# An antibody Fv against a Bacteroidales winged helix-turn-helix protein

The target, a winged helix-turn-helix domain-containing protein: MKEKIGTNAGIIWTYLDAEGSKSLKEIKKACKLTEKDMYAALGWLAREGKIAFNELKDDLQVVLL

The starting Fv, with heavy (HC) and light (LC) variable domains: VH: QVQLVQSGAEVKKPGASVKVSCKAFGYTFTDYVIHWVRQAPGQGLEWVGWILPDLNKTNYAQKFQGRVTMTRDTSISTAYMELSRLRSDDTAVYYCARNKVGTKYFPIWGQGTMVTVSS VL: DIQMTQSPSSVSASVGDRVTIACRASESIGDYLNWYQQRPGKAPQLLIYAASSLASGVPSRFSGSGSGTDFTLTINSLQPEDFATYYCQQNKNMLATFGGGTKLEIK

Predicted structure:
Amino acid sequence: MKEKIGTNAGIIWTYLDAEGSKSLKEIKKACKLTEKDMYAALGWLAREGKIAFNELKDDLQVVLL
Amino acid sequence: QVQLVQSGAEVKKPGASVKVSCKAFGYTFTDYVIHWVRQAPGQGLEWVGWILPDLNKTNYAQKFQGRVTMTRDTSISTAYMELSRLRSDDTAVYYCARNKVGTKYFPIWGQGTMVTVSS
Amino acid sequence: DIQMTQSPSSVSASVGDRVTIACRASESIGDYLNWYQQRPGKAPQLLIYAASSLASGVPSRFSGSGSGTDFTLTINSLQPEDFATYYCQQNKNMLATFGGGTKLEIK
């Protein structure tokens, strides 16, 4: 469980570093994650201080810090 | 023992293609990005691109766009780099190297594959 | 593209000397700067990551410093095994770029 969350966080971070800021919908699709797995990984990144969130109309944008 | 083992040396004529393999041992192949880096004789290191095997996503240096294709076969933990329309200045040692997703450095490198392009 | 300028291109030194190698990025890369050692006929080996963190098994005579655009690798008290070529490398945005290299030769 913890190892899976850490790996998924690394994948999301690598994707965002390569591609720039992305919406939650884009991250879920591109990283091939379930919603639960995506949020767990984003929580890991947020706790590490690696990301911030900006509001969009119907979604959130994830930005690397 | 973690290692990357590359395919053997290749001799090609201009205009041909070459496909170099990089087989991973001793770790979870899909947790790492595979980079390809080349070095012409007597020259420095030149980054070619990367593949993220988990997502089958690639990114290529602009110089190689349209000539390089990076693929993988996760069932045998192997990455591939194919370079087409070879020229004599593609003569180099081609290395694969890994970086763990979420990191930015290459601690483990393959032994290198010499590709010689001559008429 | 981020360009990496490395200096000097070569240096001659004796065992016991202190050597400093510089690397400059064309734009700020934070601390996303690594150093590699390459011996003749061998693959590069990681020395320093994140500008100043020593890789596992690297002797403490190696140190890295800098952030933003200007970085240095210092080798205190050179040993015979340190005569090699050294490369800096940035990996901001997963777009790796290497410096031109510095060949460290025995005097």
């Amino acid at each position: 469980m913890k190892e899976k969350i850490g790996t998924n966080a690394g994948i999301i971070w690598t994707y965002l570093d390569a591609e720039g800021s992305k919406s939650l919908k884009e991250i879920k699709k591109a990283c091939k994650l379930t919603e639960k797995d995506m949020y767990a990984a984003l929580g890991w990144l947020a706790r590490e201080g690696k990301i911030a969130f900006n509001e969009l109309k119907d979604d959130l944008q994830v930005v690397l810090l | 023992q973690v290692q990357l083992v590359q395919s053997g040396a290749e001799v090609k004529k201009p205009g041909a293609s070459v496909k170099v393999s990089c087989k991973a041992f001793g770790y979870t192949f899909t947790d790492y990005v595979i980079h390809w880096v080349r070095q012409a004789p007597g020259q420095g290191l030149e980054w070619v691109g990367w593949i993220l095997p988990d997502l089958n996503k690639t990114n290529y240096a602009q110089k190689f766009q349209g000539r390089v294709t990076m693929t993988r076969d996760t069932s045998i933990s192997t990455a591939y780099m194919e370079l087409s329309r070879l020229r004599s200045d593609d003569t180099a040692v081609y290395y694969c190297a890994r970086n763990k997703v979420g990191t930015k450095y290459f601690p483990i490198w393959g032994q290198g594959t010499m590709v010689t392009v001559s008429s | 593209d981020i360009q990496m300028t490395q200096s000097p291109s070569s240096v001659s030194a004796s065992v016991g000397d202190r050597v400093t190698i510089a690397c400059r990025a064309s734009e700020s890369i934070g601390d996303y700067l690594n150093w590699y050692q390459q011996r003749p006929g061998k693959a590069p080996q990681l020395l320093i990551y994140a500008a100043s963190s020593l890789a596992s098994g690297v002797p403490s005579r190696f140190s890295g410093s800098g952030s933003g655009t200007d970085f240095t690798l210092t080798i205190n008290s050179l040993q015979p095994e340190d005569f090699a070529t050294y490369y800096c490398q940035q990996n901001k945005n997963m777009l790796a770029t290497f410096g031109g290299g510095t060949k460290l030769e025995i005097k």

The site is mostly helical, spanning target residues Glu3 to Glu19 and Ala30 to Lys32. It offers nonpolar surface at Gly10, Ile11 and Trp13, and acidic side chains at Glu3, Asp17 and Glu19.

Binder residues are marked HC or LC, and unmarked residues belong to the target. Numbering is sequential along each chain. All structures and binding effects here are computed, and would need confirming by experiment.

## CDR-H3, the light chain and CDR-H1

What does HC K104Y do to the starting design?

Prediction: Affinity falls sharply. HC Lys104 in CDR-H3 lies against Trp13 and forms a salt bridge with Asp17, whereas the tyrosine candidate cannot be placed reliably on the target. An aromatic ring probably cannot make up for the lost charge. The starting design stays.

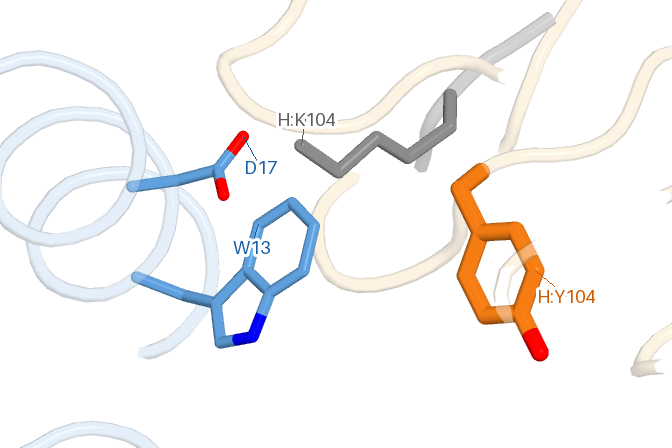
HC K104Y beside Trp13 and Asp17, with the old side chain gray, the new one orange and target residues blue. Here and below, any dashes link polar atoms that lie close in one sampled model; a bond that most other predictions lack is treated as absent in the text.

How does HC K104R with LC A55Q/M94G compare?

Prediction: This candidate is far superior by the score and becomes the best design so far. HC Arg104 keeps both the Trp13 contact and the Asp17 salt bridge, and its flat, charged tip may suit that pair. In CDR-L3, LC Gly94 gives up methionine's packing against Thr14, Asp17 and Ala18 but retains the backbone hydrogen bond to Asp17. LC residue 55, in CDR-L2, has no lasting contact before or after. No single mutation can take the credit, and all three carry forward.

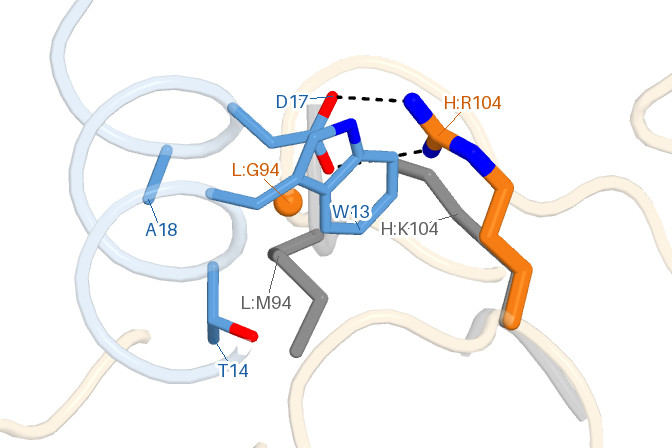
LC M94G and HC K104R with Trp13, Thr14, Asp17 and Ala18.

What follows from HC D31N/R104H with LC G94Y?

Prediction: Binding is greatly reduced, and the candidate is set aside. The Fv sits differently, with HC His104 hydrogen-bonding to Ser21 and LC Tyr94 resting on Val63 and Leu65, so neither holds Asp17. In CDR-H1, HC Asn31 removes a negative charge near Glu3 but finds no steady partner. Losing the Asp17 contacts may outweigh any relief from repulsion.

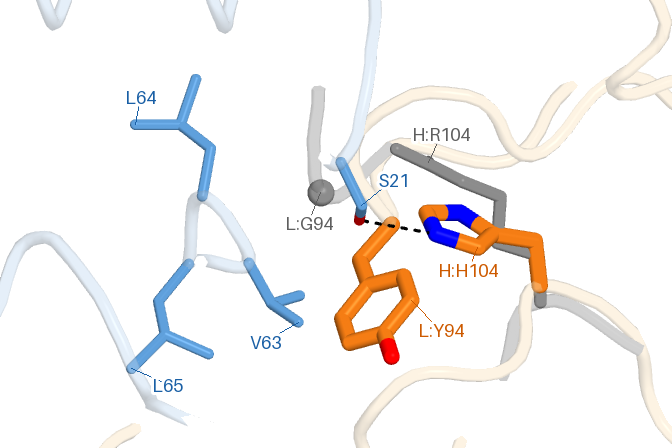
LC G94Y and HC R104H near Ser21, Val63 and Leu65, with the old binder laid onto the new pose.

What about HC D31E alone?

Prediction: Binding is essentially unchanged, so HC Asp31 stays. The longer glutamate reaches Thr7 but still places a negative charge near Glu3. The added contact seems to be worth little.

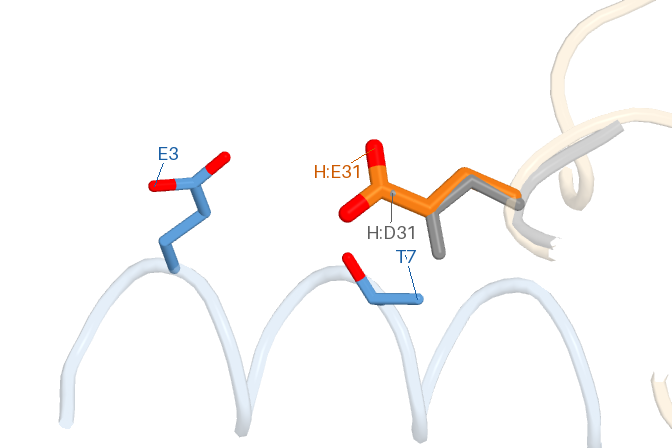
HC D31E with Glu3 and Thr7.

## Around Gly10 and Ile11

How does HC V101M fare?

Prediction: The candidate is expected to be a much weaker binder and is dropped. HC Val101 in CDR-H3 fits against Gly10 and Ile11, while methionine yields no dependable bound structure. Glycine leaves the helix backbone open to close approach, which may favor a compact side chain.

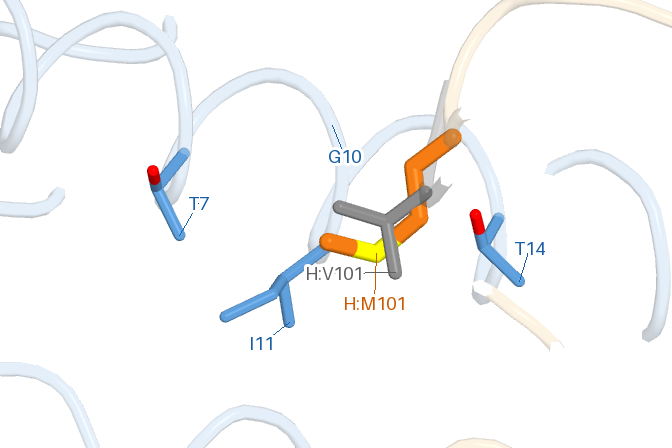
HC V101M with Thr7, Gly10, Ile11 and Thr14.

What is the effect of HC D54I?

Prediction: Affinity rises, and the mutation joins the best design so far. Both residues at this CDR-H2 position touch Ile11. The likely difference is chemical: isoleucine matches a nonpolar neighbor, whereas aspartate pays to shed water there without gaining a charged partner.

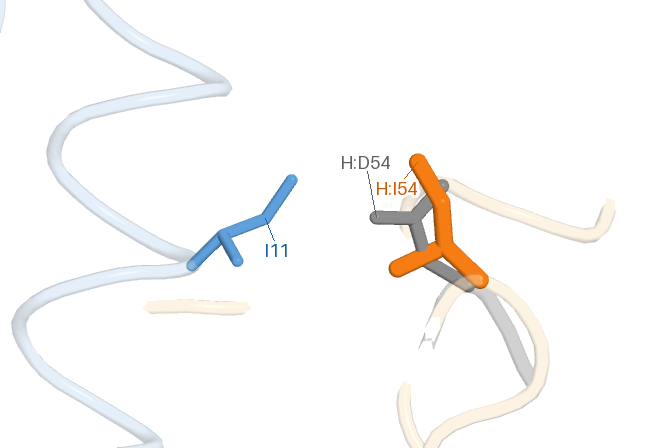
HC D54I beside Ile11.

What happens with HC V101S/R104N and LC G94K?

Prediction: This combination is far inferior by the score and is not kept. No reliable complex emerges. Serine offers less nonpolar surface to Gly10 and Ile11, asparagine cannot form the Asp17 salt bridge, and lysine adds bulk and charge where the LC backbone meets Asp17. Any of these could contribute.

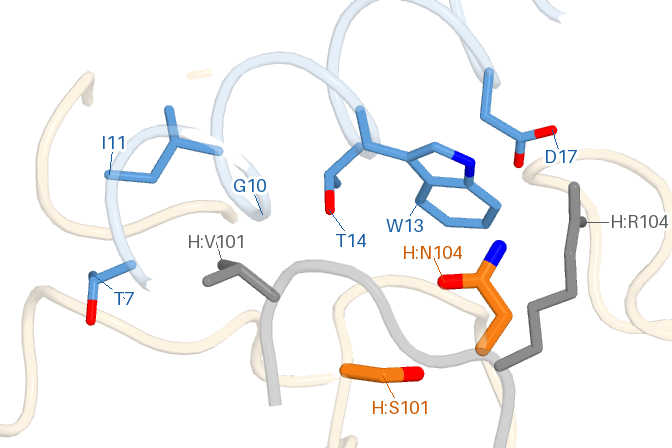
HC V101S/R104N laid onto the earlier design's pose, near Gly10, Ile11, Trp13 and Asp17.

Does HC L55I/V101Y alter binding?

Prediction: Affinity falls steeply, so neither mutation stays. HC Leu55 in CDR-H2 touches Ile11, Ala30, Cys31 and Lys32; isoleucine packs only against Cys31, with a backbone hydrogen bond to Lys32. HC Tyr101 still meets Gly10 and Ile11, and HC Leu52 gains contact with Thr14, but HC Gly102 loses its backbone bond to Gly10. The larger ring may displace CDR-H3, though the two mutations' effects cannot be separated.

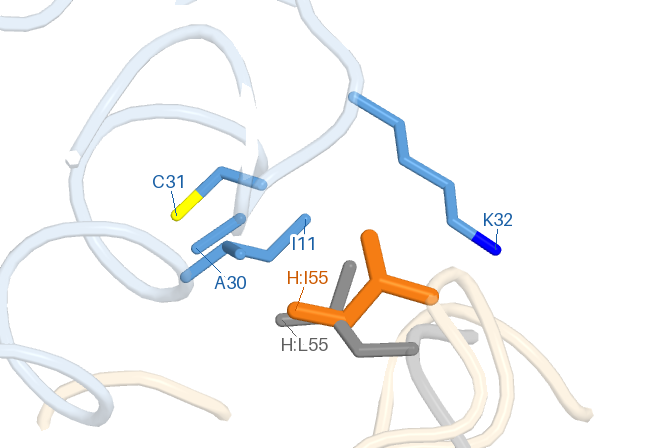
HC L55I with Ile11, Ala30, Cys31 and Lys32.

Where does HC D31Y/G102H/R104H rank?

Prediction: It scores far below the best design so far and is discarded. Beforehand, HC Asp31 only grazes Thr7, HC Gly102 hydrogen-bonds through its backbone to Gly10 and Thr14, and HC Arg104 holds Trp13 and Asp17. Afterward the Fv's placement is uncertain. Crowding at HC 102 and a mostly neutral histidine at HC 104 are plausible causes.

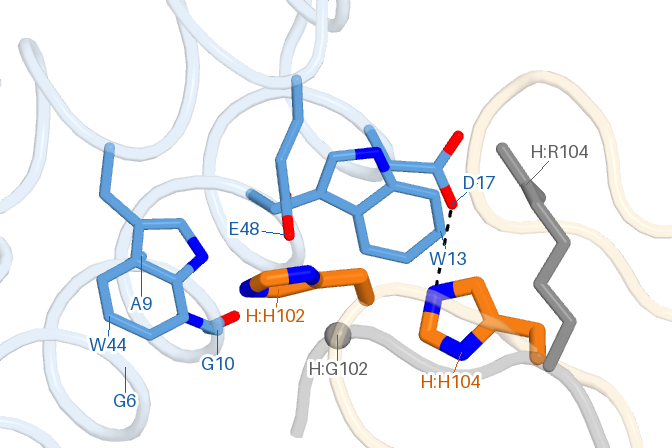
HC G102H/R104H with target residues including Gly10, Trp13 and Asp17.

## The periphery and the acidic side of the site

What comes of HC P107D with LC Y32D?

Prediction: Binding is improved, and both mutations enter the best design so far. HC 107 lies in CDR-H3 and LC 32 in CDR-L1. Neither touches the target consistently before or after, so the contacts do not explain the gain.

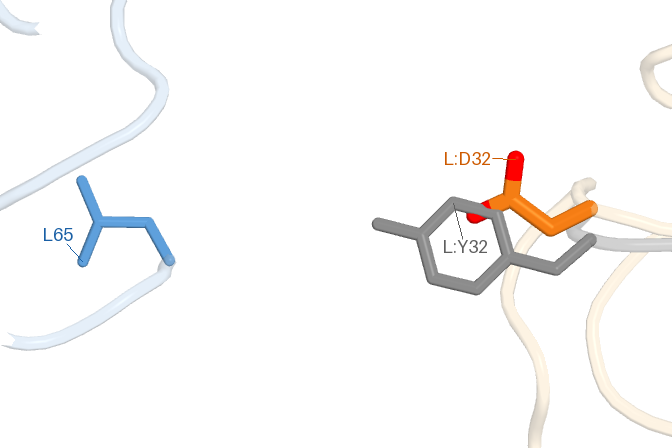
LC Y32D shown with Leu65.

How does HC K57Q compare?

Prediction: A weaker binder is expected, and lysine stays. In the best design so far, HC Lys57 of CDR-H2 lies along Tyr15 and Glu19 and forms a salt bridge with the latter. Neutral glutamine merely brushes Tyr15, Ala18 and Glu19, suggesting that the charge helps seat this side chain.

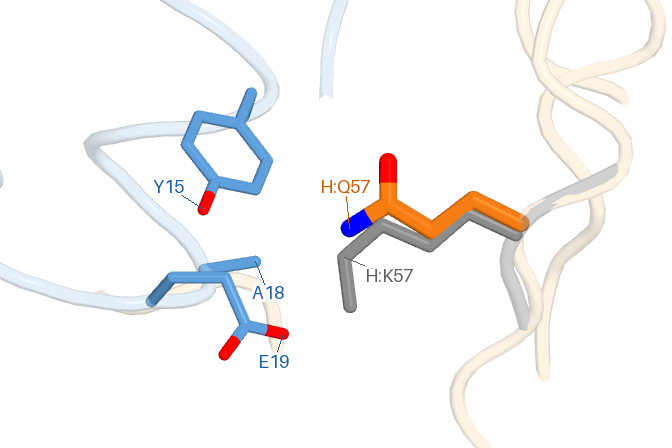
HC K57Q with Tyr15, Ala18 and Glu19.

What does HC R104I do?

Prediction: Binding is strongly reduced, so arginine is retained. Isoleucine preserves contact with Trp13 but loses the Asp17 salt bridge. Together with the tyrosine result, this implies that nonpolar packing is not enough here without a positive charge.

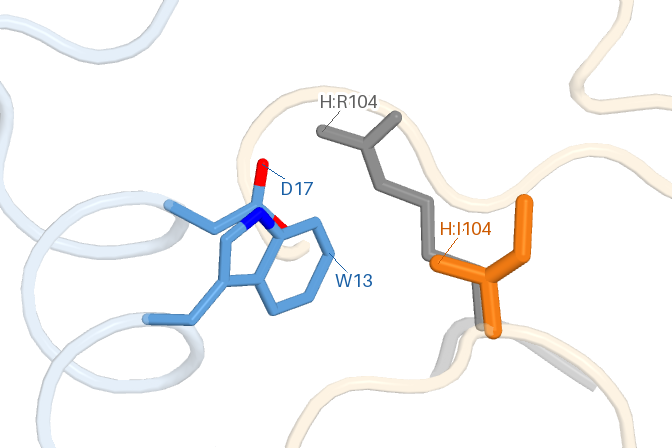
HC R104I beside Trp13 and Asp17.

## The helix face from Gly10 to Ala18

What happens with HC G102L?

Prediction: The candidate is markedly inferior by the score and is dropped. Leucine reaches Trp13, but glycine's backbone hydrogen bonds to Gly10 and Thr14 disappear, and neighboring HC Val101 loses Ile11. A side chain here probably holds the loop away from the helix.

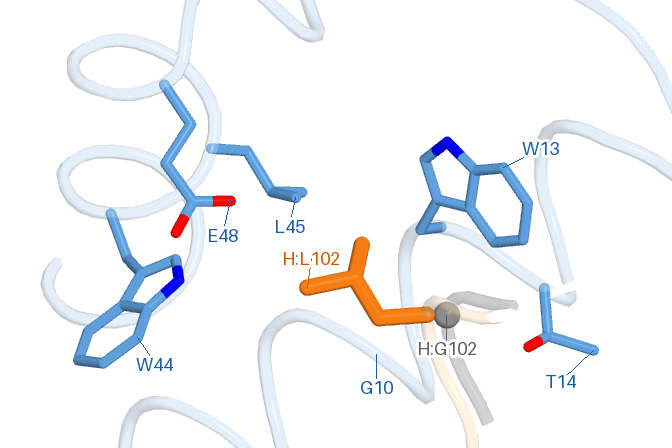
HC G102L with target residues including Gly10, Trp13 and Thr14.

How does HC W50P fare?

Prediction: Affinity falls a long way, and tryptophan stays. HC Trp50 in CDR-H2 rests against Ala18, while proline makes no persistent contact. Besides removing a broad ring, proline may distort the strand supporting the loop.

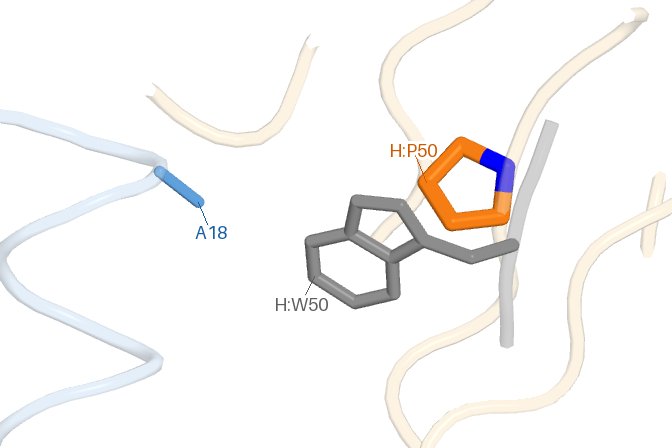
HC W50P beside Ala18.

What about HC G102V?

Prediction: A far weaker binder is expected, so glycine remains. Where glycine bonds to Gly10 and Thr14, valine gives no trustworthy bound arrangement. As with leucine, lack of room is the likely reason.

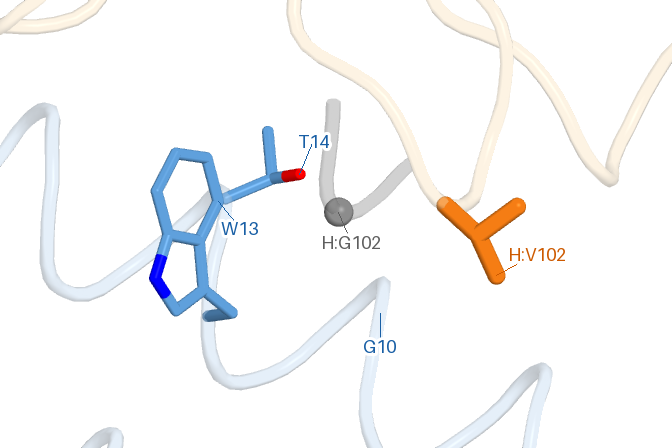
HC G102V laid onto the earlier design's pose, with Gly10, Trp13 and Thr14.

## The whole interface

The best design overall carries HC D54I/K104R/P107D and LC Y32D/A55Q/M94G: VH: QVQLVQSGAEVKKPGASVKVSCKAFGYTFTDYVIHWVRQAPGQGLEWVGWILPILNKTNYAQKFQGRVTMTRDTSISTAYMELSRLRSDDTAVYYCARNKVGTRYFDIWGQGTMVTVSS VL: DIQMTQSPSSVSASVGDRVTIACRASESIGDDLNWYQQRPGKAPQLLIYAASSLQSGVPSRFSGSGSGTDFTLTINSLQPEDFATYYCQQNKNGLATFGGGTKLEIK

It is expected to be a much stronger binder than the starting design, and its interface is modelled with confidence.

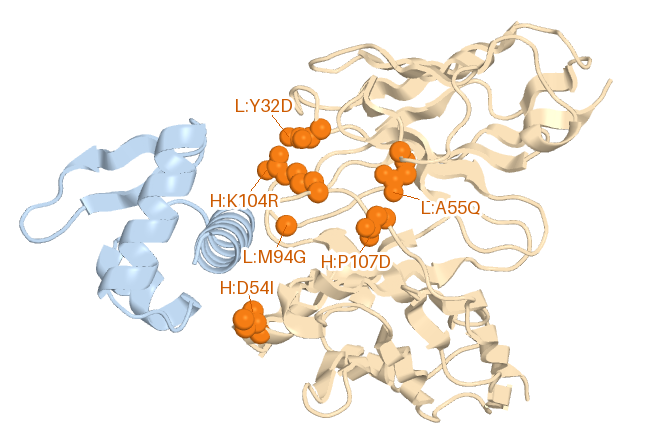
The final complex, with the target pale blue, the binder pale orange and side chains that differ from the start as orange spheres.

The predictions favor a CDR-H3 that lies close to the helix, with compact valine at HC 101 over Gly10 and Ile11, and glycine at HC 102 for backbone hydrogen bonding. They favor nonpolar CDR-H2 side chains: HC Ile54 and HC Leu55 around Ile11, and HC Trp50 against Ala18. Positive charges suit the acidic residues, with HC Arg104 at Asp17 and HC Lys57 at Glu19. LC Asn93 and LC Gly94 also engage Asp17 through backbone hydrogen bonds, although glycine's own contribution is not isolated.

The same predictions argue against larger side chains at HC 101 or HC 102, a negative charge against Ile11, proline at HC 50, and neutral replacements for either salt-bridging binder residue.